# Mutations in a minibinder against a C-GCAxxG-C-C family protein

The binder covered a mostly helical surface of its target, a C-GCAxxG-C-C family protein. Charged side chains clustered at one end, while leucines, an isoleucine and a phenylalanine formed a nonpolar patch beside a loop at the other. The 94-residue binder met this surface with its second and third helices.

Target sequence: MDNISKAVELFERRFVCSQAVLAAFAEQFGITEKQALQIGACFGGGMSKGEVCGACTGALMVLGLKYGQFDENDIDSRTRGHEIAVLFLEEFKKRKGSYICRDLLGCDLGNEEGKKFARANGLFGKICPNMVRAAAEIVSEILENDD

Starting binder sequence: SKEEDKKLEKLAEEVEANFDAALQFMREGIASPKPNSKEENDKVLKFLQNIDKASDFYRKKGNKKKHRKFVDLSAEYMKVPQAYFKKQYELALQ

In silico complex, binder last:
Amino acid sequence: MDNISKAVELFERRFVCSQAVLAAFAEQFGITEKQALQIGACFGGGMSKGEVCGACTGALMVLGLKYGQFDENDIDSRTRGHEIAVLFLEEFKKRKGSYICRDLLGCDLGNEEGKKFARANGLFGKICPNMVRAAAEIVSEILENDD
Amino acid sequence: SKEEDKKLEKLAEEVEANFDAALQFMREGIASPKPNSKEENDKVLKFLQNIDKASDFYRKKGNKKKHRKFVDLSAEYMKVPQAYFKKQYELALQ
Repeated sequence: MDNISKAVELFERRFVCSQAVLAAFAEQFGITEKQALQIGACFGGGMSKGEVCGACTGALMVLGLKYGQFDENDIDSRTRGHEIAVLFLEEFKKRKGSYICRDLLGCDLGNEEGKKFARANGLFGKICPNMVRAAAEIVSEILENDD
Repeated sequence: SKEEDKKLEKLAEEVEANFDAALQFMREGIASPKPNSKEENDKVLKFLQNIDKASDFYRKKGNKKKHRKFVDLSAEYMKVPQAYFKKQYELALQ
């Protein structure tokens, strides 16, 4: 199963978007699926406030595992990490119109009225797999282009 | 399987053939002063799912040209459901 299909499958198994994207790429970066799921757990529903889409935060965490600064003296990797994050977000926005959860759904999962509307219409379950797939595809494209 | 491939190829053709009608359906829902039914909202969501299935099918087949085509259709389509469901949400709050 490729990483993109795995991300969607994890989301369909009732993990949140950020868990799904991060855990789908975990193996190639030497972290366990359990660790990736736990790290990603608090970013769903736009960090519970309808803010940045969990598929995007999960993708940014994957990119951080590849490009993120870990050495305090490595300023070039900090700059590269910021550039990669912008590249991802601009491409995601180009494909989906926004990287903000409440924009993507048309309602705000951060309040009860928005949650009720989304539940009644199945918005989370039917829209967010498309977001998860797009985020995983963009991550894969970025990783492949760097090789 | 070859049978599954035929079904997905037909789905992709139907997405292309019905794309403009699907956009128009959403625009009519945005313009309407009354909320659409659950069945009508499900139709909007189903079409998005079908674009996604077509895109993923060609990605897995390694057909980069067709995959890009459906990525672009999804991008064009996706902007309208955001406005559509925002309008349906606003009507529901009235």

All structures, and every gain, loss or lack of change described here, were computed rather than measured. Each mutant was made from the template, meaning the best design up to that point. Residues belong to the binder unless identified as the target's.

## 1. Asp52→Gln

Asp52, in helix 2, formed a salt bridge with target Arg133. Replacing it with glutamine was computed to be unfavorable. Gln52 rested against target Asn130 instead, which probably did not compensate for the lost charge pair.

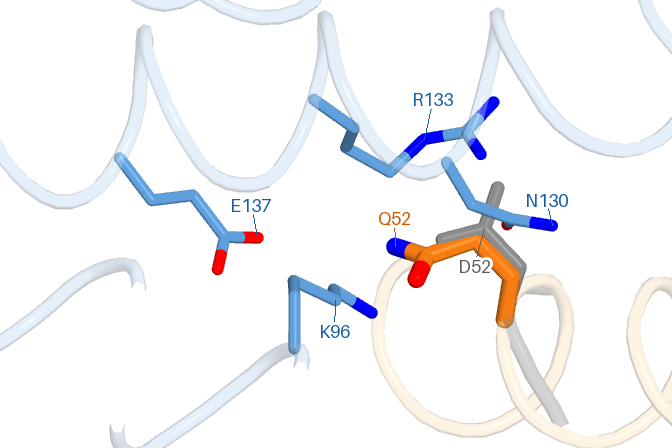
Asp52→Gln near target Asn130 and Arg133, with the old side chain gray, the new one orange and target residues blue. Only one of the repeated predictions is pictured each time, with dashes for its possible hydrogen bonds; the text follows the consensus of the predictions, so the two can differ.

## 2. Gln49→Asn + Lys79→Arg

Gln49 in helix 2 grazed target Lys126, and Lys79 in helix 3 grazed target Gly97. The mutant scored about level with the template and was not kept. Asn49 had no persistent contact and Arg79 only brushed target Lys94, suggesting that both were peripheral.

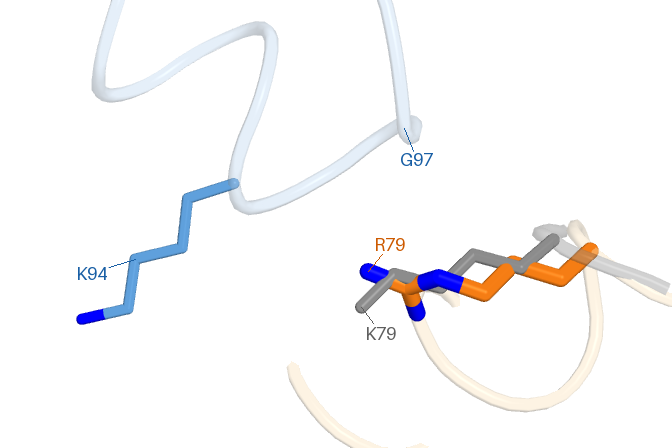
Lys79→Arg beside target Lys94 and Gly97.

## 3. Asp56→Asn + His67→Trp

Asp56 in helix 2 paired with target Arg133 but also lay near the like-charged target Glu137, to which His67 in helix 3 was hydrogen-bonded. This mutant was superior by the score and became the template.

Asn56 held the arginine through a hydrogen bond, and Trp67 lay against the glutamate. Relief of charge repulsion and broader packing may both have contributed.

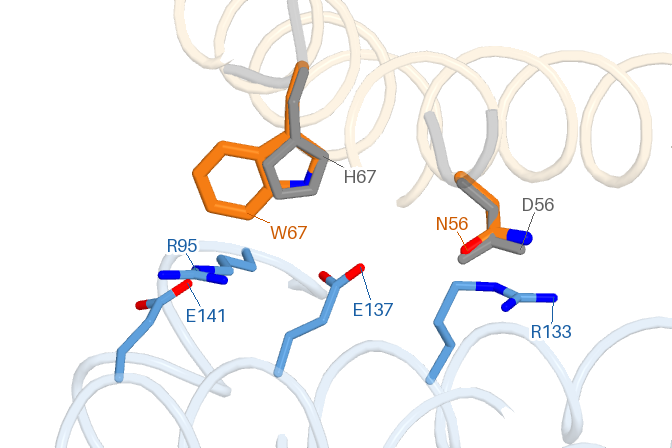
Asp56→Asn + His67→Trp with target Arg95, Arg133, Glu137 and Glu141.

## 4. Asn56→Asp + Arg68→Lys

Asn56 was hydrogen-bonded to target Arg133, whereas Arg68 in helix 3 had no regular partner. The pair of mutations was expected to hurt greatly. Asp56 restored the salt bridge and Lys68 stayed unengaged, but binder Arg59 stopped packing against target Glu137. Since contacts with target Asn130 were also gained, the structure did not readily explain so large a loss.

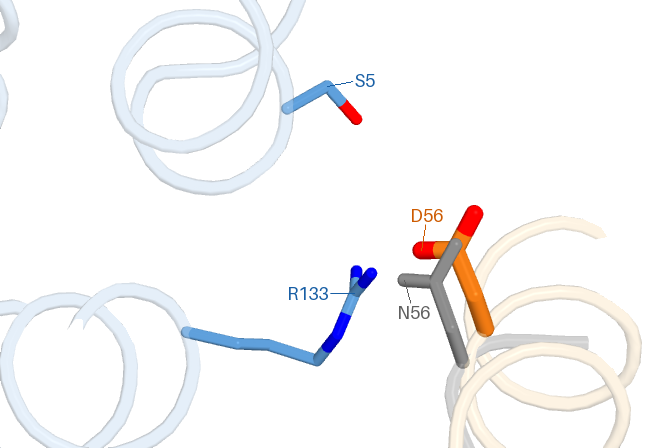
Asn56→Asp near target Ser5 and Arg133.

## 5. Asp52→Leu + Gln88→Tyr

Asp52 touched target Asn130 and paired with target Arg133, while Gln88 in helix 3 lay against target Phe117. By the score, the mutant was far inferior. It could not be placed reliably on the target, so its contacts were unknown. Putting a nonpolar side chain in place of a salt bridge was one plausible cause.

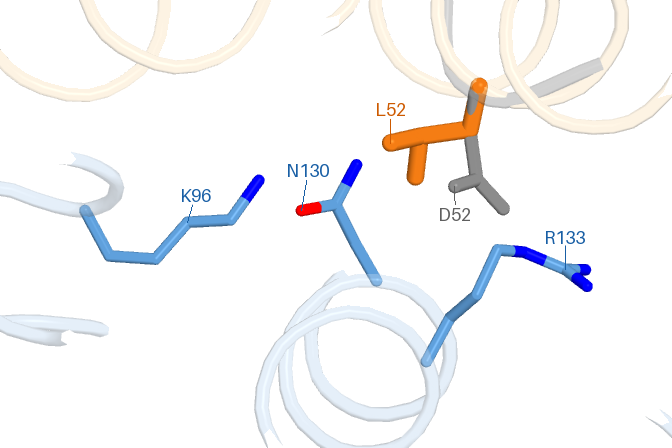
Asp52→Leu, overlaid on the template's pose, with target Lys96, Asn130 and Arg133.

## 6. Asp52→Ser + Met78→Trp

Asp52 supplied a countercharge to target Arg133, and Met78 in helix 3 nestled against target Lys96 and Met131. The computed effect was unfavorable. Ser52 hydrogen-bonded to target Asn130 and Arg133, and Trp78 kept the methionine's partners, but binder Phe85 lost target Phe117. Either the missing charge or the bulkier ring could have been responsible.

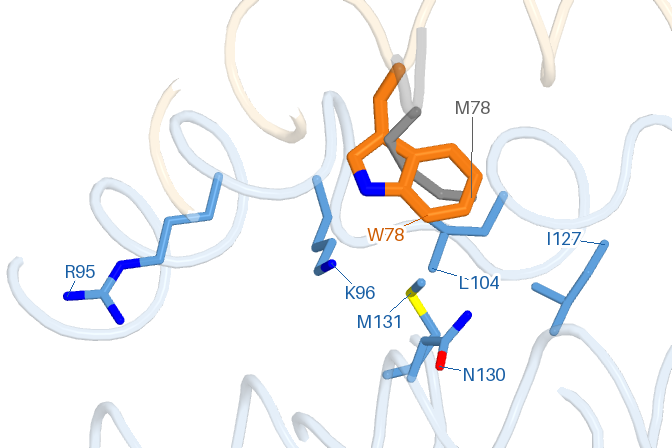
Met78→Trp among target Lys96, Leu104, Ile127 and Met131.

## 7. Gln82→Met

Gln82, in helix 3, hydrogen-bonded to the backbone of target Lys96 and touched target Asp103 and Leu104. Methionine was expected to help, and it was carried forward with Asn56 and Trp67.

Met82 gave up the hydrogen bond, kept the other contacts and added target Gly97, while binder Tyr89 gained target Asp108. A flexible nonpolar chain apparently suited the leucine's surroundings better than an amide, which is costly to remove from water.

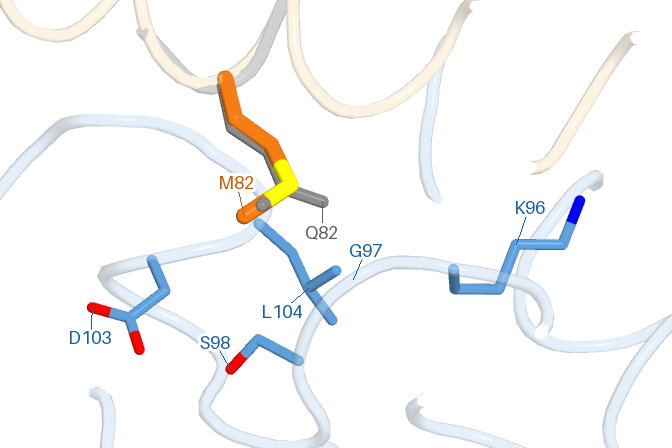
Gln82→Met with target Lys96, Gly97, Asp103 and Leu104.

## 8. Asn56→Asp + Ser74→Asp

Asn56 and the helix 3 residue Ser74 made hydrogen bonds to target Arg133 and Lys96, respectively. The mutant was inferior to the template by the score. Both bonds became salt bridges, but Asp56 sat near target Glu137, which lost its contact with binder Trp67. Repulsion and the cost of burying charges may have outweighed the new pairs.

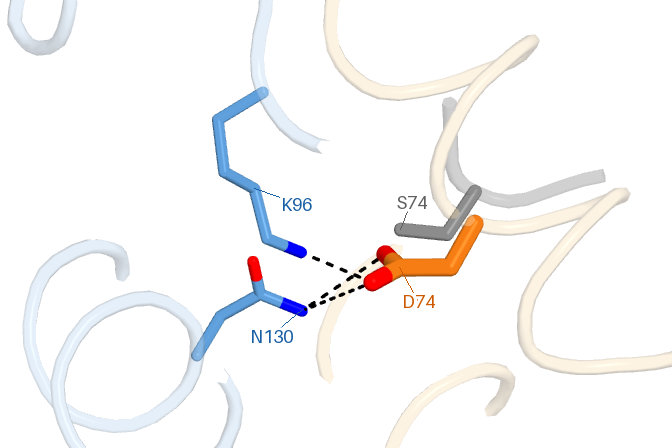
Ser74→Asp beside target Lys96 and Asn130.

## 9. Lys43→Glu + Asn56→Asp

Lys43 in helix 2 had no lasting target contact, while Asn56 engaged target Arg133. Together the mutations were computed to be strongly unfavorable. Glu43 found no partner, Asp56 again approached target Glu137, and binder Trp67 shifted to target Glu141. Crowding of negative charges was a likely factor, although an effect of Glu43 could not be excluded.

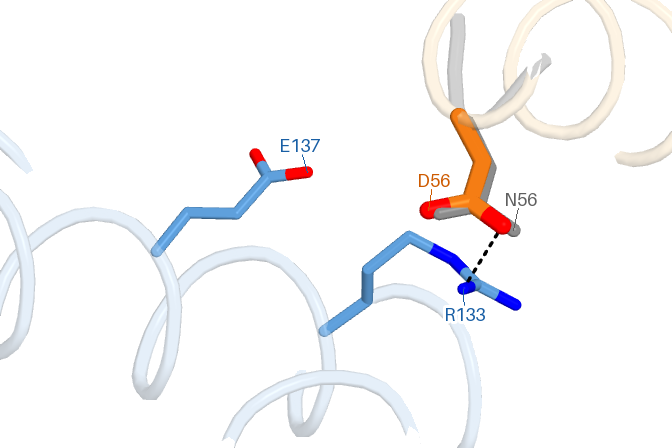
Asn56→Asp with target Arg133 and Glu137.

## 10. Leu8→Met + Ser55→Lys

Neither Leu8 in helix 1 nor Ser55 in helix 2 consistently touched the target. The computed effect was roughly neutral, and the template was retained. Met8 stayed out of the interface. Lys55 formed a salt bridge with target Glu137 but neared target Arg133, so attraction and repulsion may have cancelled.

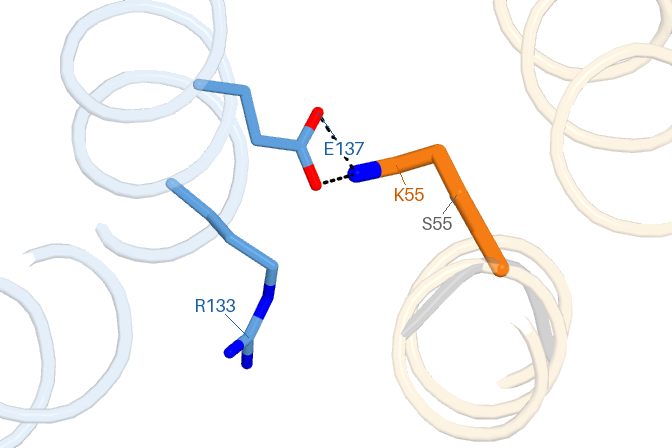
Ser55→Lys near target Arg133 and Glu137.

## 11. Tyr89→Val

Tyr89, late in helix 3, lay against target Cys107, Asp108, Glu113, Gly114 and Phe117, with hydrogen bonds to target Asn111 and the Gly114 backbone. Valine was expected to hurt severely. Of those partners it retained only the cysteine and phenylalanine, presumably because it lacked both the ring's reach and the hydroxyl.

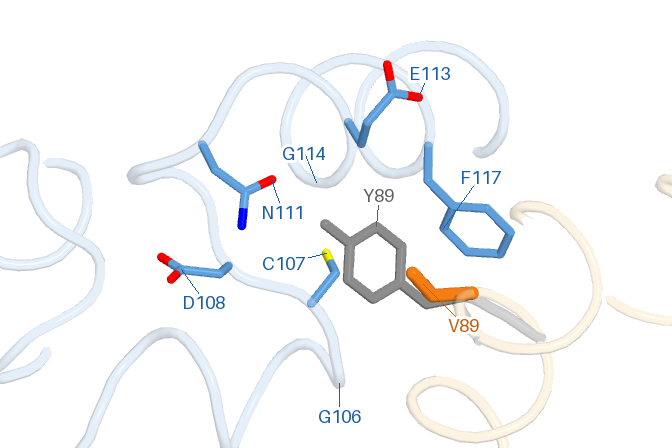
Tyr89→Val among target Cys107, Asn111, Gly114 and Phe117.

## 12. Asn56→Gly + Ala75→Gly

Asn56 bonded to target Arg133, and Ala75 in helix 3 rested on target Arg95. The double glycine mutant proved far inferior by the score. Both contacts dwindled, and binder Arg59 lost its hydrogen bond to target Ser5. Besides removing packing surface, the glycines may have destabilized both interface helices.

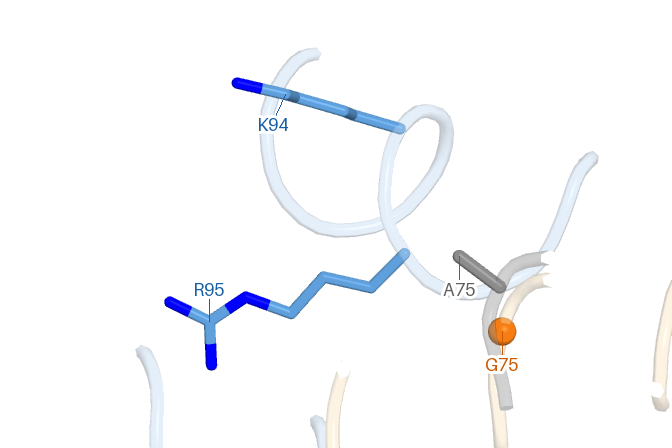
Ala75→Gly beside target Lys94 and Arg95.

## 13. Ser55→Lys + Asn56→Asp

Ser55 had no stable partner, and its neighbor Asn56 bonded to target Arg133. This combination was computed to be highly unfavorable. Lys55 paired with target Glu137 and Asp56 with target Arg133, yet each also lay near a like charge. Because Lys55 had been tolerated in mutant 10, Asp56 was the likelier cause.

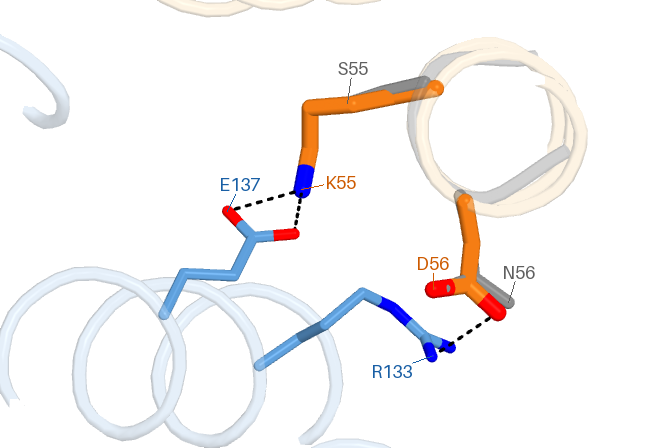
Ser55→Lys + Asn56→Asp with target Arg133 and Glu137.

## 14. Trp67→Tyr

Trp67 lay against target Glu137. Exchanging it for tyrosine was expected to hurt. Tyr67 kept that contact and added hydrogen bonds to target Arg95, Glu137 and Glu141, while binder Arg59 lost its bond to target Ser5. The new bonds, competing with water, may have been worth less than the larger indole surface.

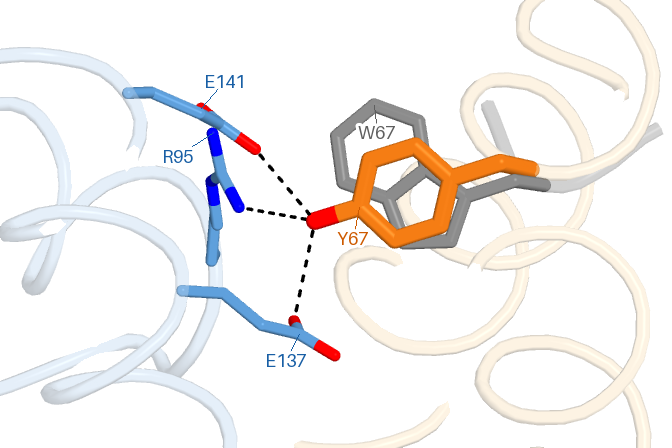
Trp67→Tyr near target Arg95, Glu137 and Glu141.

## 15. Gln49→Ile + Asp52→Glu

In this template Gln49 leaned on target Lys126, and Asp52 on target Asn130 and Arg133. The score placed the mutant as markedly inferior. Ile49 kept its contact, and Glu52 formed salt bridges with target Lys96 and Arg133, but binder Asn56 lost its hydrogen bond and Trp67 its packing. The longer acid may have disturbed the neighboring polar network.

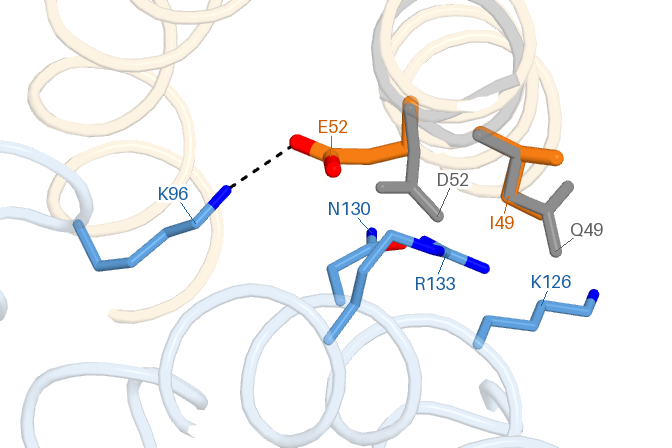
Gln49→Ile + Asp52→Glu with target Lys96, Lys126, Asn130 and Arg133.

## 16. Asp52→Trp

Asp52 sat against target Asn130 while pairing with target Arg133. Tryptophan there was computed to be very unfavorable. It reached target Ile127, Asn130 and Met131, but the salt bridge disappeared and binder Met78 lost target Met131. The ring seemingly gained its contacts at the expense of more valuable ones.

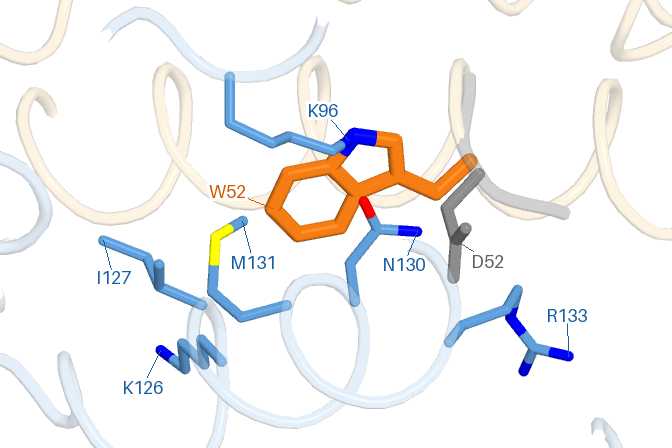
Asp52→Trp among target Ile127, Asn130, Met131 and Arg133.

## 17. Asn56→Tyr + Lys86→His

Asn56 bonded to target Arg133, while Lys86 in helix 3 only skimmed target Gly106. These mutations were expected to hurt substantially. His86 hydrogen-bonded to that glycine's backbone. Tyr56 bonded to target Asp2 and Ser5, and binder Arg59 lost its bonds to both, suggesting that the tyrosine competed with a useful neighbor. Neither mutation was tested alone.

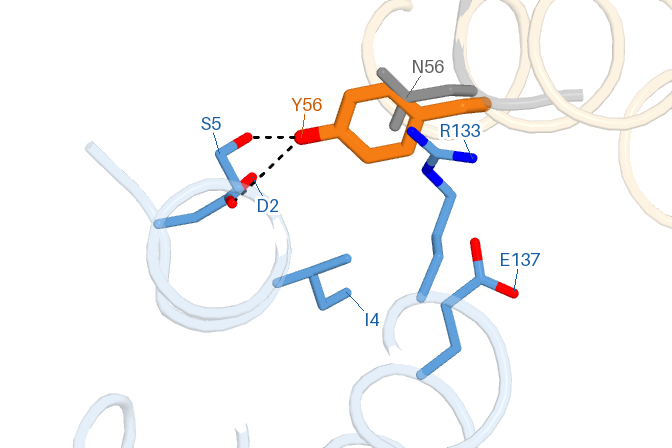
Asn56→Tyr near target Asp2, Ile4, Ser5 and Arg133.

## 18. Asn56→Asp + Met82→Gln

Asn56 contacted target Arg133, and Met82 covered target Gly97, Asp103 and Leu104. Restoring both starting residues gave a mutant far inferior by the score. Asp56 regained its salt bridge and its proximity to target Glu137, and Gln82 traded the glycine contact for its former backbone bond. Renewed repulsion and poorer packing probably both played a part.

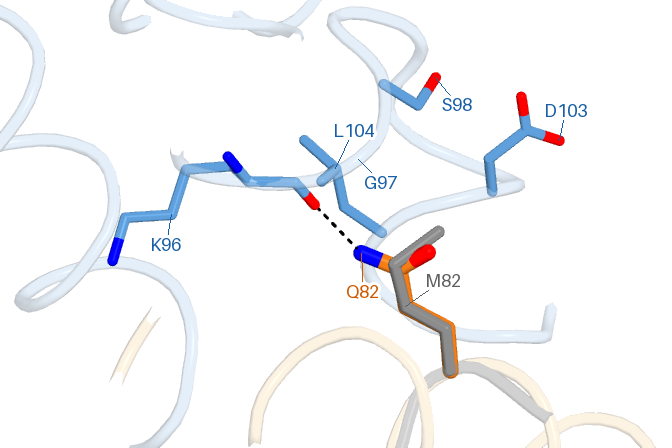
Met82→Gln with target Lys96, Gly97, Asp103 and Leu104.

## The final design and the target's preferences

The best design was mutant 7, carrying Asp56→Asn + His67→Trp + Gln82→Met. It was far superior to the start by the score, and its interface was predicted with confidence.

Final binder sequence: SKEEDKKLEKLAEEVEANFDAALQFMREGIASPKPNSKEENDKVLKFLQNIDKASNFYRKKGNKKKWRKFVDLSAEYMKVPMAYFKKQYELALQ

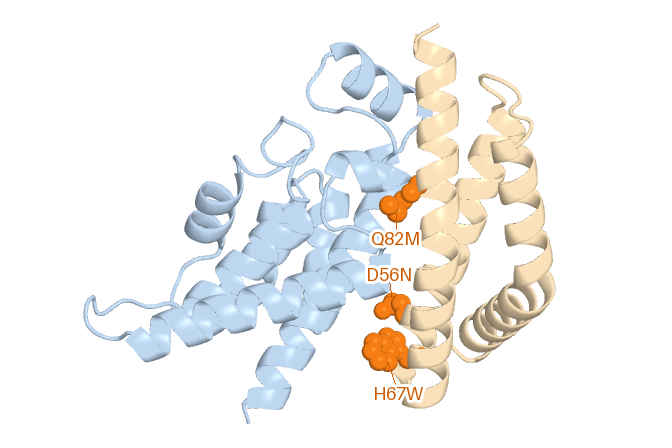
The final complex, with the target pale blue, the binder pale orange and the side chains that differ from the start as orange spheres.

At the charged end, the predictions favored a short acid at binder position 52 to pair with target Arg133, a neutral amide at 56, and tryptophan at 67 against target Glu137. Every mutant that replaced Asp52 or Asn56 fared worse, although position 56 was never changed alone. Toward the nonpolar end, they favored methionine at 82 over target Leu104 and tyrosine at 89 between the loop and target Phe117. Binder Leu45, Leu48, Met78 and Phe85 supplied further nonpolar packing, and Arg59 linked target Asp2 and Glu137, but their individual contributions were not tested.

The predictions disfavored an acid at 56 beside target Glu137, a small side chain at 89, paired glycines in the interface helices, and bulky rings that took over a neighbor's contacts. Extra salt bridges and hydrogen bonds were not in themselves enough to improve predicted binding.